Design review: a minibinder against a bacterial flavin reductase like domain-containing protein

A loop tryptophan is the landmark of this site on a bacterial flavin reductase like domain-containing protein. The starting design, a 74-residue minibinder, gathers side chains from its first and third helices around that ring.

Target sequence: MYKNIDKTLSYRVFSGGPLVCIFTKSSKEVPDGMTAAWSCPFDPDVLLLVLDKEHTTSENIRHTKKFVVALPSEEQKKTALDLGSVHGRDVGNKLQIKDVKTEKSQKFGLDVMSGALAYFECELQDEKLFEEKGICLSKVVNVYVKDDCWDDKEECFNPGIKRTLHHVAGSTFCSGGDLV

Starting binder sequence: SSYYFPFFYQQQILQALLRAYMSSEGGESDEEADALFNFLLDDDSEYSPEELDELLDMFVDRAIKLQNLEFGKN

Predicted starting complex, target first:
């Protein structure tokens, strides 16, 4: 169902500007997830995320330095909205409270939403930059994508097969389109 | 001036600004990052490290504010 790809091809998954969900756990092992609209490639195997220091996710990343970035499909709009609707610190285990179907990520064993189109297991690359500016340089350690969304020959991601999710405004989203 | 700011373009500006900032702070030159930053902004001006720091802070604050308007309880 999923295949591991060369981590230096991570940047090719983000070409369409998809919405992402970020999964962490606290220093006390409490899982959490959030929705992020500000993500893009920085280097072939480094993602750039912009995160508010006030969010539970940012606290978890500062402490554990490990997180998973997942690409939801268009069918996972409800999960993306639910993750953005409460702070994890206010409710405890947000994934459980919002009844998010979860599984363990391949290498880090973090609780992540099931059935996403791609998963990037990341380590925080620059602690000072993150603490001072909220810029999360995310060194990709492992990446796996849905088999039918990845073209081995062209080494590119197809956002139109299982259709990536894109935020427009409020509760309005759009989907990835066919390749042309 | 256009009403459309593709979020992809804004993210590319942030990426280029960050590269210029990191280059100025670390003492190493990244000529490609500086050139991309100036090209995207259509600006031949050189920025001091302090100006880059301020520009980066302003951009990130704006990005976070916009994200929080949409996902304020993340």
């Amino acid at each position: 169902m999923y295949k591991n790809i060369d981590k230096t091809l991570s940047y090719r998954v983000f070409s369409g500007g998809p919405l992402v969900c970020i999964f962490t756990k606290s220093s006390k092992e409490v899982p959490d997830g959030m929705t992020a609209a500000w993500s893009c490639p920085f280097d072939p195997d480094v993602l750039l995320l912009v995160l508010d220091k006030e969010h539970t996710t940012s606290e978890n990343i500062r402490h554990t330095k490990k997180f998973v970035v997942a690409l939801p499909s268009e069918e996972q709009k409800k999960t993306a909205l639910d993750l953005g609707s409460v702070h994890g610190r206010d409710v405890g285990n947000k994934l459980q409270i919002k009844d998010v179907k979860t599984e363990k990520s391949q290498k880090f064993g973090l609780d992540v939403m099931s059935g996403a189109l791609a998963y990037f297991e990341c380590e925080l690359q620059d602690e000072k930059l993150f603490e001072e500016k909220g810029i999360c340089l995310s060194k990709v350690v492992n990446v796996y994508v849905k088999d039918d969304c990845w073209d081995d020959k062209e080494e590119c991601f197809n956002p139109g097969i299982k259709r990536t999710l894109h935020h427009v405004a409020g509760s309005t989203f759009c989907s990835g389109g066919d390749l042309v | 001036s256009s009403y459309y700011f593709p979020f992809f373009y804004q993210q590319q500006i942030l990426q280029a600004l960050l590269r210029a900032y990191m280059s100025s702070e670390g003492g190493e030159s990244d000529e490609e990052a500086d050139a991309l930053f100036n090209f995207l902004l259509d600006d031949d001006s050189e920025y001091s490290p302090e100006e880059l720091d301020e520009l980066l802070d302003m951009f990130v604050d704006r990005a976070i504010k916009l994200q929080n308007l949409e996902f304020g309880k993340n």

All structures and effects on binding are computed rather than measured, and reflect how a model judges the predicted interface.

Design 1. D53Y+V60L+E70K is predicted to bind far worse than the start, which remains the incumbent. In the starting binder's third helix, Asp53 forms a salt bridge with target Lys133, Val60 rests on target Ile135, and Glu70 hydrogen-bonds to the backbone of target Gly170. The variant cannot be placed reliably, so the loss of the acidic side chains is only a possible cause.

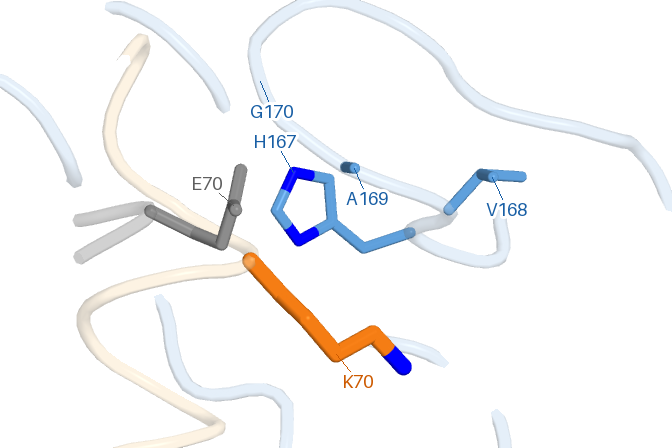
E70K beside target His167, Val168, Ala169 and Gly170, with the old side chain gray, the new one orange and target residues blue. Dashes in these pictures mark polar contacts in a single prediction; the discussion ignores those that don't recur across predictions.

Design 2. F7I+V60L+N68W ranks lower than the incumbent and is dropped. Binder Phe7 has no steady partner, but Asn68 hydrogen-bonds to target Asp52 and His55, an arrangement a bulky tryptophan probably cannot reproduce. No dependable pose is available to confirm this. V60L is shared with design 1, but neither design isolates it.

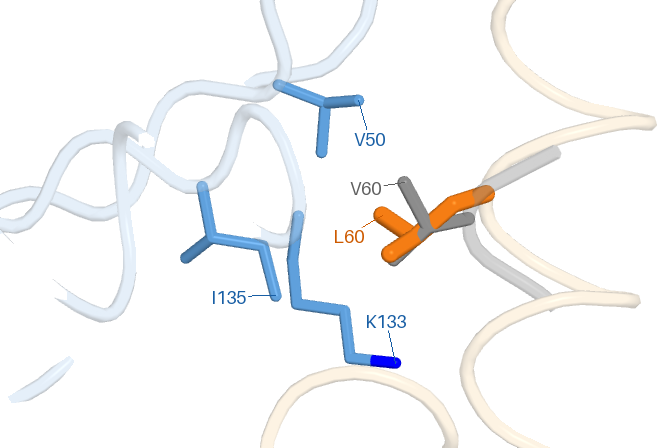
V60L with target Val50, Lys133 and Ile135.

Design 3. Q11K+L18T+K73G is expected to hurt, and the start stays. Binder Gln11 bonds to the backbone of target Ala37 and Ser39, Leu18 covers a hydrophobic patch around target Phe42, and Lys73 lies along the target loop from Gly84 to His87. The variant's placement is uncertain, leaving the responsible substitution unknown.

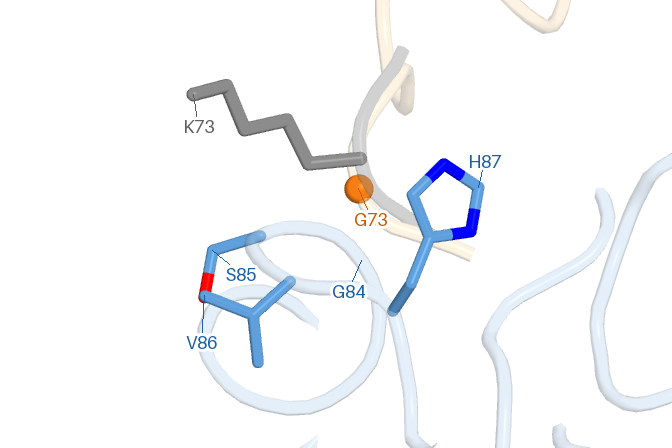
K73G with target Gly84, Ser85, Val86 and His87.

Design 4. M22N+F71Y+N74Y is inferior by the score and is set aside. Binder Met22 touches target Leu137, Phe71 sits against target Thr35 and His167, and Asn74 bonds to the backbone of target Thr35. A lost hydrophobic contact or crowding by the tyrosines could be responsible, but there is no trustworthy pose to tell.

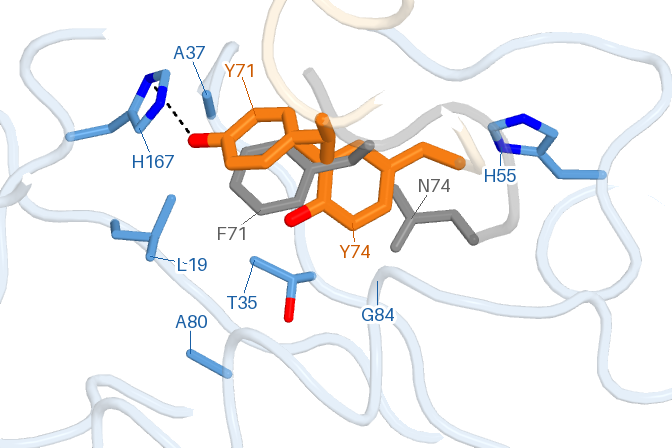
N74Y and F71Y among target residues including Thr35, His55, Gly84 and His167.

Design 5. F7K+L14I+L18T is predicted to bind better and becomes the incumbent. Unlike the unengaged phenylalanine, binder Lys7 lies against target Trp38 and hydrogen-bonds to the Ala37 backbone. Lysine suits such a spot, offering a hydrocarbon stem to a ring and an amine to a carbonyl. Binder Ile14 keeps target Trp38 and adds Val50, while the smaller Thr18 keeps target Phe42 and Leu48 but gives up Leu129 and Ile135. The gains plausibly outweigh the losses, though the credit belongs to the set.

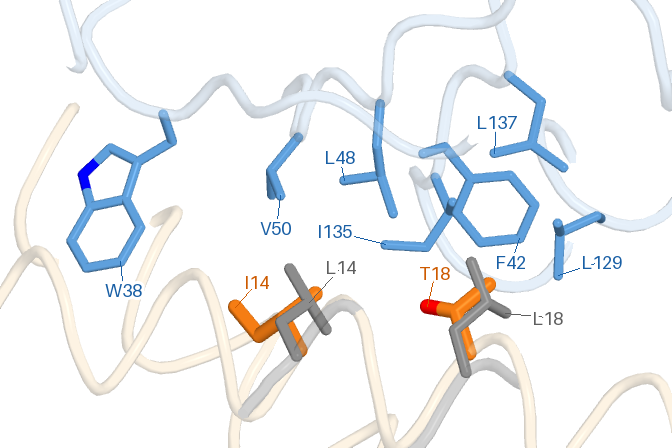
L18T and L14I with target residues including Trp38, Phe42, Leu48 and Val50.

Design 6. K7R+Q15R+R19K ranks far lower than the new incumbent and is discarded. Binder Gln15 and Arg19 both lean on target Phe42 and bond to the target backbone at Pro41 and Phe42 respectively, with Arg19 also pairing with target Asp43. The variant has no reliable placement. These bonds may depend on side-chain length and shape, which even a swap that preserves charge alters.

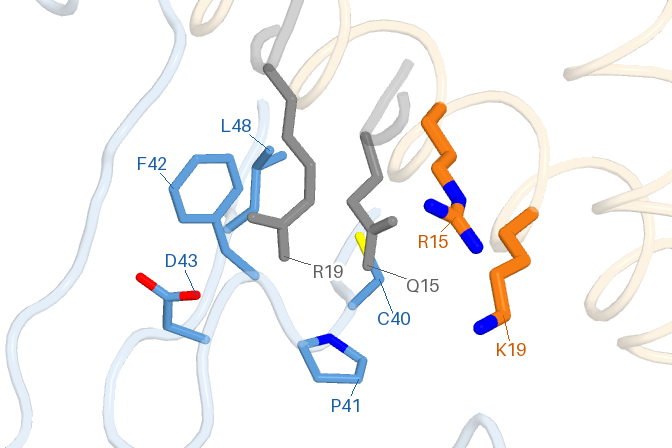
Q15R and R19K near target Cys40, Pro41, Phe42, Asp43 and Leu48.

Design 7. K7R+Q15T+A63V is predicted to be harmful and is not kept. Binder Arg7 stays on target Trp38 and trades the Ala37 bond for bonds to target His167, while Val63 adds a contact with target Val50. Binder Thr15 still touches target Phe42 but loses the Pro41 bond, probably for lack of reach. Binder Ile14 also leaves target Trp38, and Gln67 loses its bond to target Ala37, perhaps reflecting crowding around the ring.

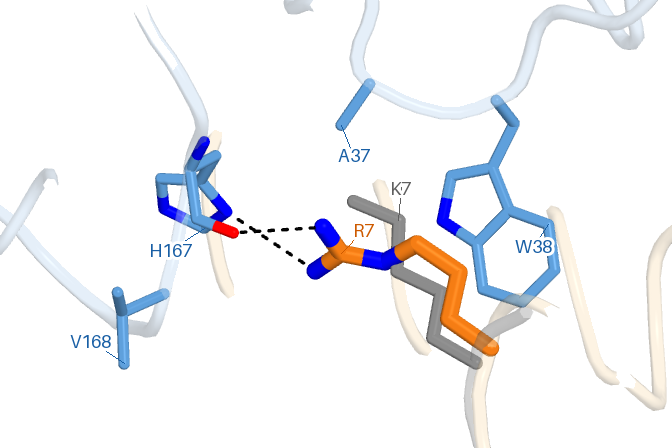
K7R with target Ala37, Trp38, His167 and Val168.

Design 8. D53S+E70D+K73G is superior by the score and is carried forward. Binder Ser53 replaces the salt bridge to target Lys133 with hydrogen bonds, and the shorter Asp70 retains the bond to target Gly170. Binder Gly73 gives up packing against target Ser85 and Val86, but its backbone bonds to target Gly84 and His87. Elsewhere, binder Tyr21 gains a bond to target Glu132 and Met22 reaches target Leu129. The smaller side chains may let the binder settle more comfortably.

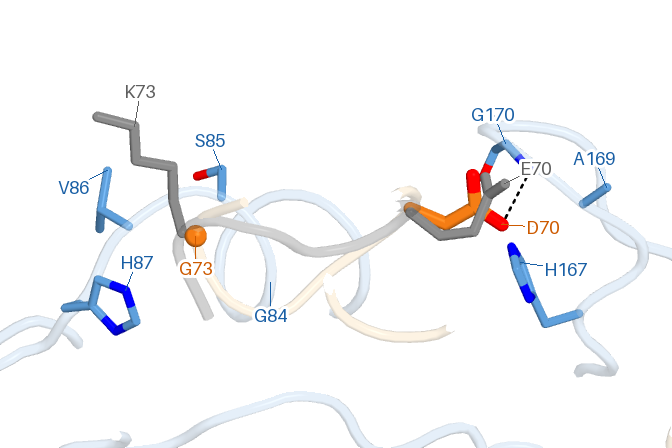
K73G and E70D with target Gly84 through His87, His167, Ala169 and Gly170.

Design 9. F8Y+T18Y+D57W is expected to hurt greatly, so the incumbent stands. Binder Phe8 has no consistent contact, Thr18 touches target Phe42, and Asp57 forms a salt bridge with target Lys133. Tryptophan cannot supply that charge, and tyrosine may be too large where leucine and threonine both fit. Without a credible pose, both explanations are conjecture.

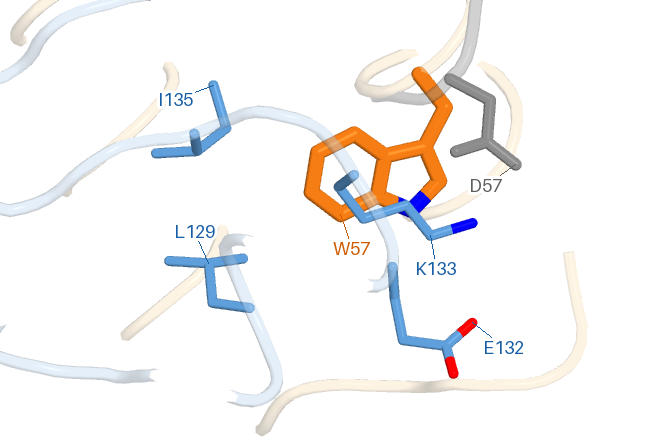
D57W with target Leu129, Glu132, Lys133 and Ile135.

Design 10. Y21W+L56N+G73L is predicted to bind much worse and is dropped. Binder Trp21 keeps the packing against target Leu129 and Lys133 but lacks tyrosine's bond to Glu132. Binder Asn56 only grazes target Lys133, where leucine sits firmly, and Leu73 rests on target Val86 and His87. A salt bridge from binder Glu25 to target Lys128 also disappears. Despite gains elsewhere, a looser hold on this target helix is a plausible cause.

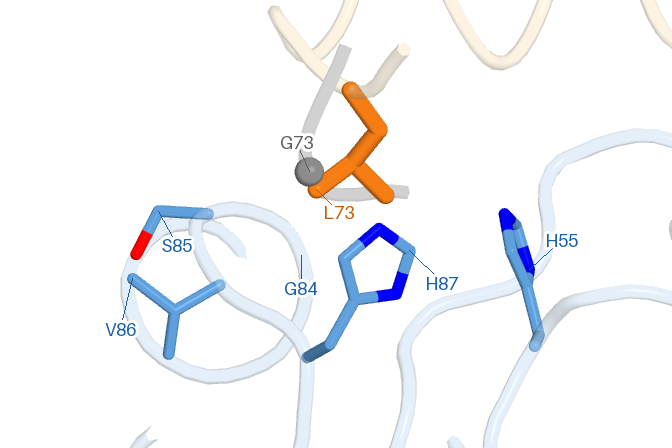
G73L with target His55 and Gly84 through His87.

Design 11. Y4D+Q11K+N74S ranks higher and takes over as the incumbent. Binder positions 4 and 74 make no steady contact on either side of this change. Binder Lys11 keeps glutamine's contacts with target Trp38 and the Ser39 backbone and adds a bond to the Ala37 backbone. Binder Lys7 meanwhile leaves target Ala37 and gains bonds to His167 and Val168. This division of labor may explain the gain, although Q11K is not isolated. All the substitutions of the lower-ranking design 3 are now in the incumbent, suggesting that context matters.

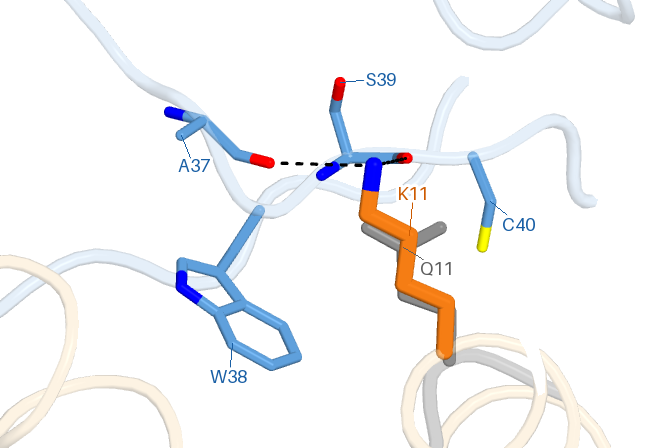
Q11K with target Ala37, Trp38, Ser39 and Cys40.

Design 12. Q10M+M22L+F39Y is far inferior by the score and is set aside. Binder Gln10 touches target Trp38, and Met22 touches target Leu129 and Leu137, but neither replacement holds a contact. Binder position 39 is unengaged with either residue. The binder shifts on the target, and its Lys7 loses target Trp38, His167 and Val168, so Gln10, Met22 or both may help seat the first helix.

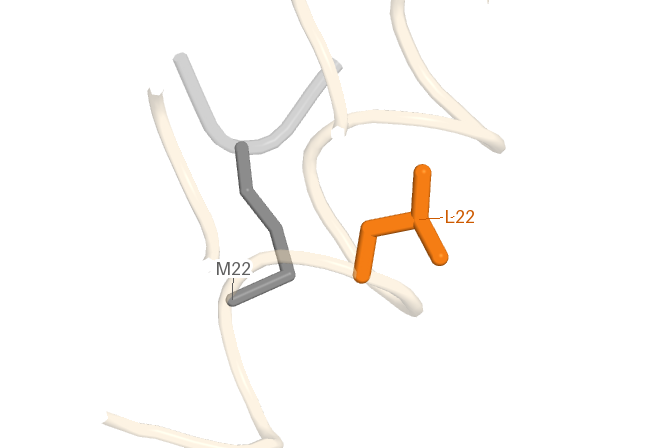
M22L, with the old binder laid onto the new pose and no target residue close enough to draw.

Design 13. Q10M+Q15R+S74N is predicted to be very harmful, and the incumbent is unchanged. No convincing pose emerges. Binder Ser74 has no steady partner, so suspicion falls on replacing Gln10, against target Trp38, and Gln15, bonded to target Pro41. Q10M and Q15R each also appear in an earlier steep drop, though never alone.

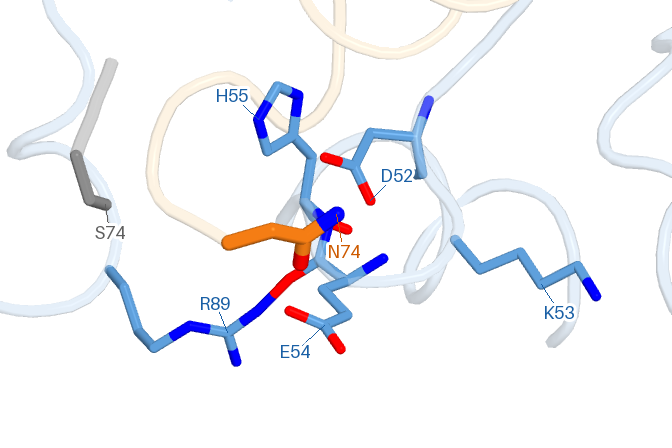
S74N, with the variant laid onto the earlier design's pose, near target Asp52 through His55 and Arg89.

Design 14. L66W+D70V+F71Q ranks much lower and is discarded. Binder Leu66 borders target Trp38, Asp70 bonds to the backbone of target Gly170, and Phe71 nests among target Thr35, Gly84, His167 and Phe173. Valine's side chain cannot hydrogen-bond, and glutamine lacks a broad aromatic face. Either could matter, but the variant's pose is too uncertain to say.

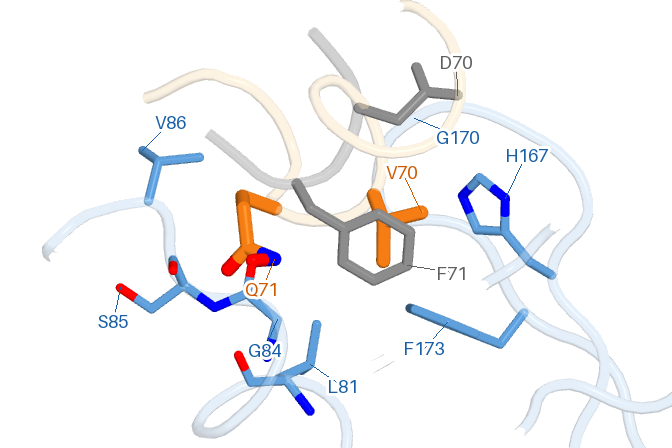
F71Q and D70V among target residues including Gly84, His167, Gly170 and Phe173.

Design 15. K7F+K11L+V60N is predicted to bind far worse and is not adopted. Binder Phe7 and Leu11 still touch target Trp38, but the lysines' hydrogen bonds are gone, as is the bond from binder Gln67 to target Thr35. Binder Asn60 gains a bond to the backbone of target Lys133 while placing a polar amide against hydrophobic target Val50 and Ile135. Packing around the tryptophan may be insufficient without the polar bonds, and burying the amide could add a cost.

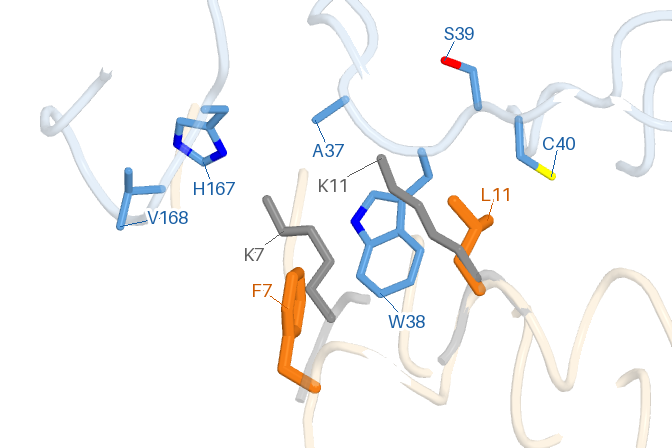
K11L and K7F with target Ala37 through Cys40, His167 and Val168.

The best overall is design 11, which carries Y4D+F7K+Q11K+L14I+L18T+D53S+E70D+K73G+N74S. It ranks far higher than the start, and its interface is predicted with confidence.

Final binder sequence: SSYDFPKFYQKQIIQALTRAYMSSEGGESDEEADALFNFLLDDDSEYSPEELSELLDMFVDRAIKLQNLDFGGS

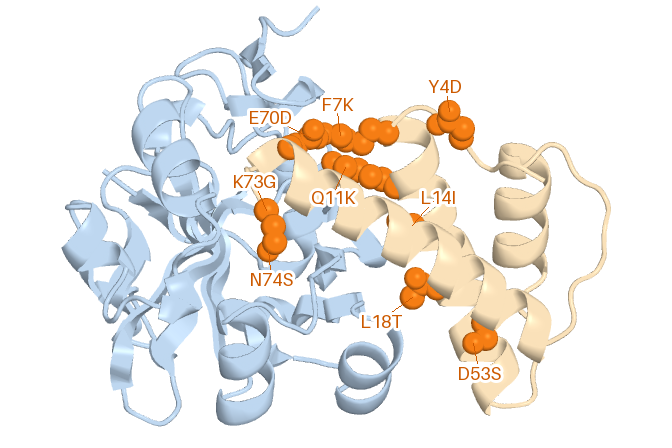
The whole final complex, with the target pale blue, the binder pale orange and the side chains that differ from the start as orange spheres.

The predictions favor a binder that surrounds target Trp38 while hydrogen-bonding to nearby backbone. Binder Lys7, Lys11 and Gln67 do both, supported by Gln10, a small Ala63 and Leu66. Binder Gln15 and Arg19 have the reach for the target strand from Pro41 to Asp43, while Ile14, Thr18, Met22, Val60 and Ile64 cover the adjoining hydrophobic surface. Around target Lys133, the favored binder residues are Tyr21, Ser53, Leu56 and an acidic Asp57. Farther along the third helix, Asn68 and Asp70 supply hydrogen bonds and Phe71 an aromatic face. Because substitutions come in groups, the warnings are inferences: avoid purely hydrophobic residues at binder positions 7 and 11, replacement of Gln10 or Gln15, large aromatics at 18, 57 or 68, and polar amides at 22, 56, 60 or 71.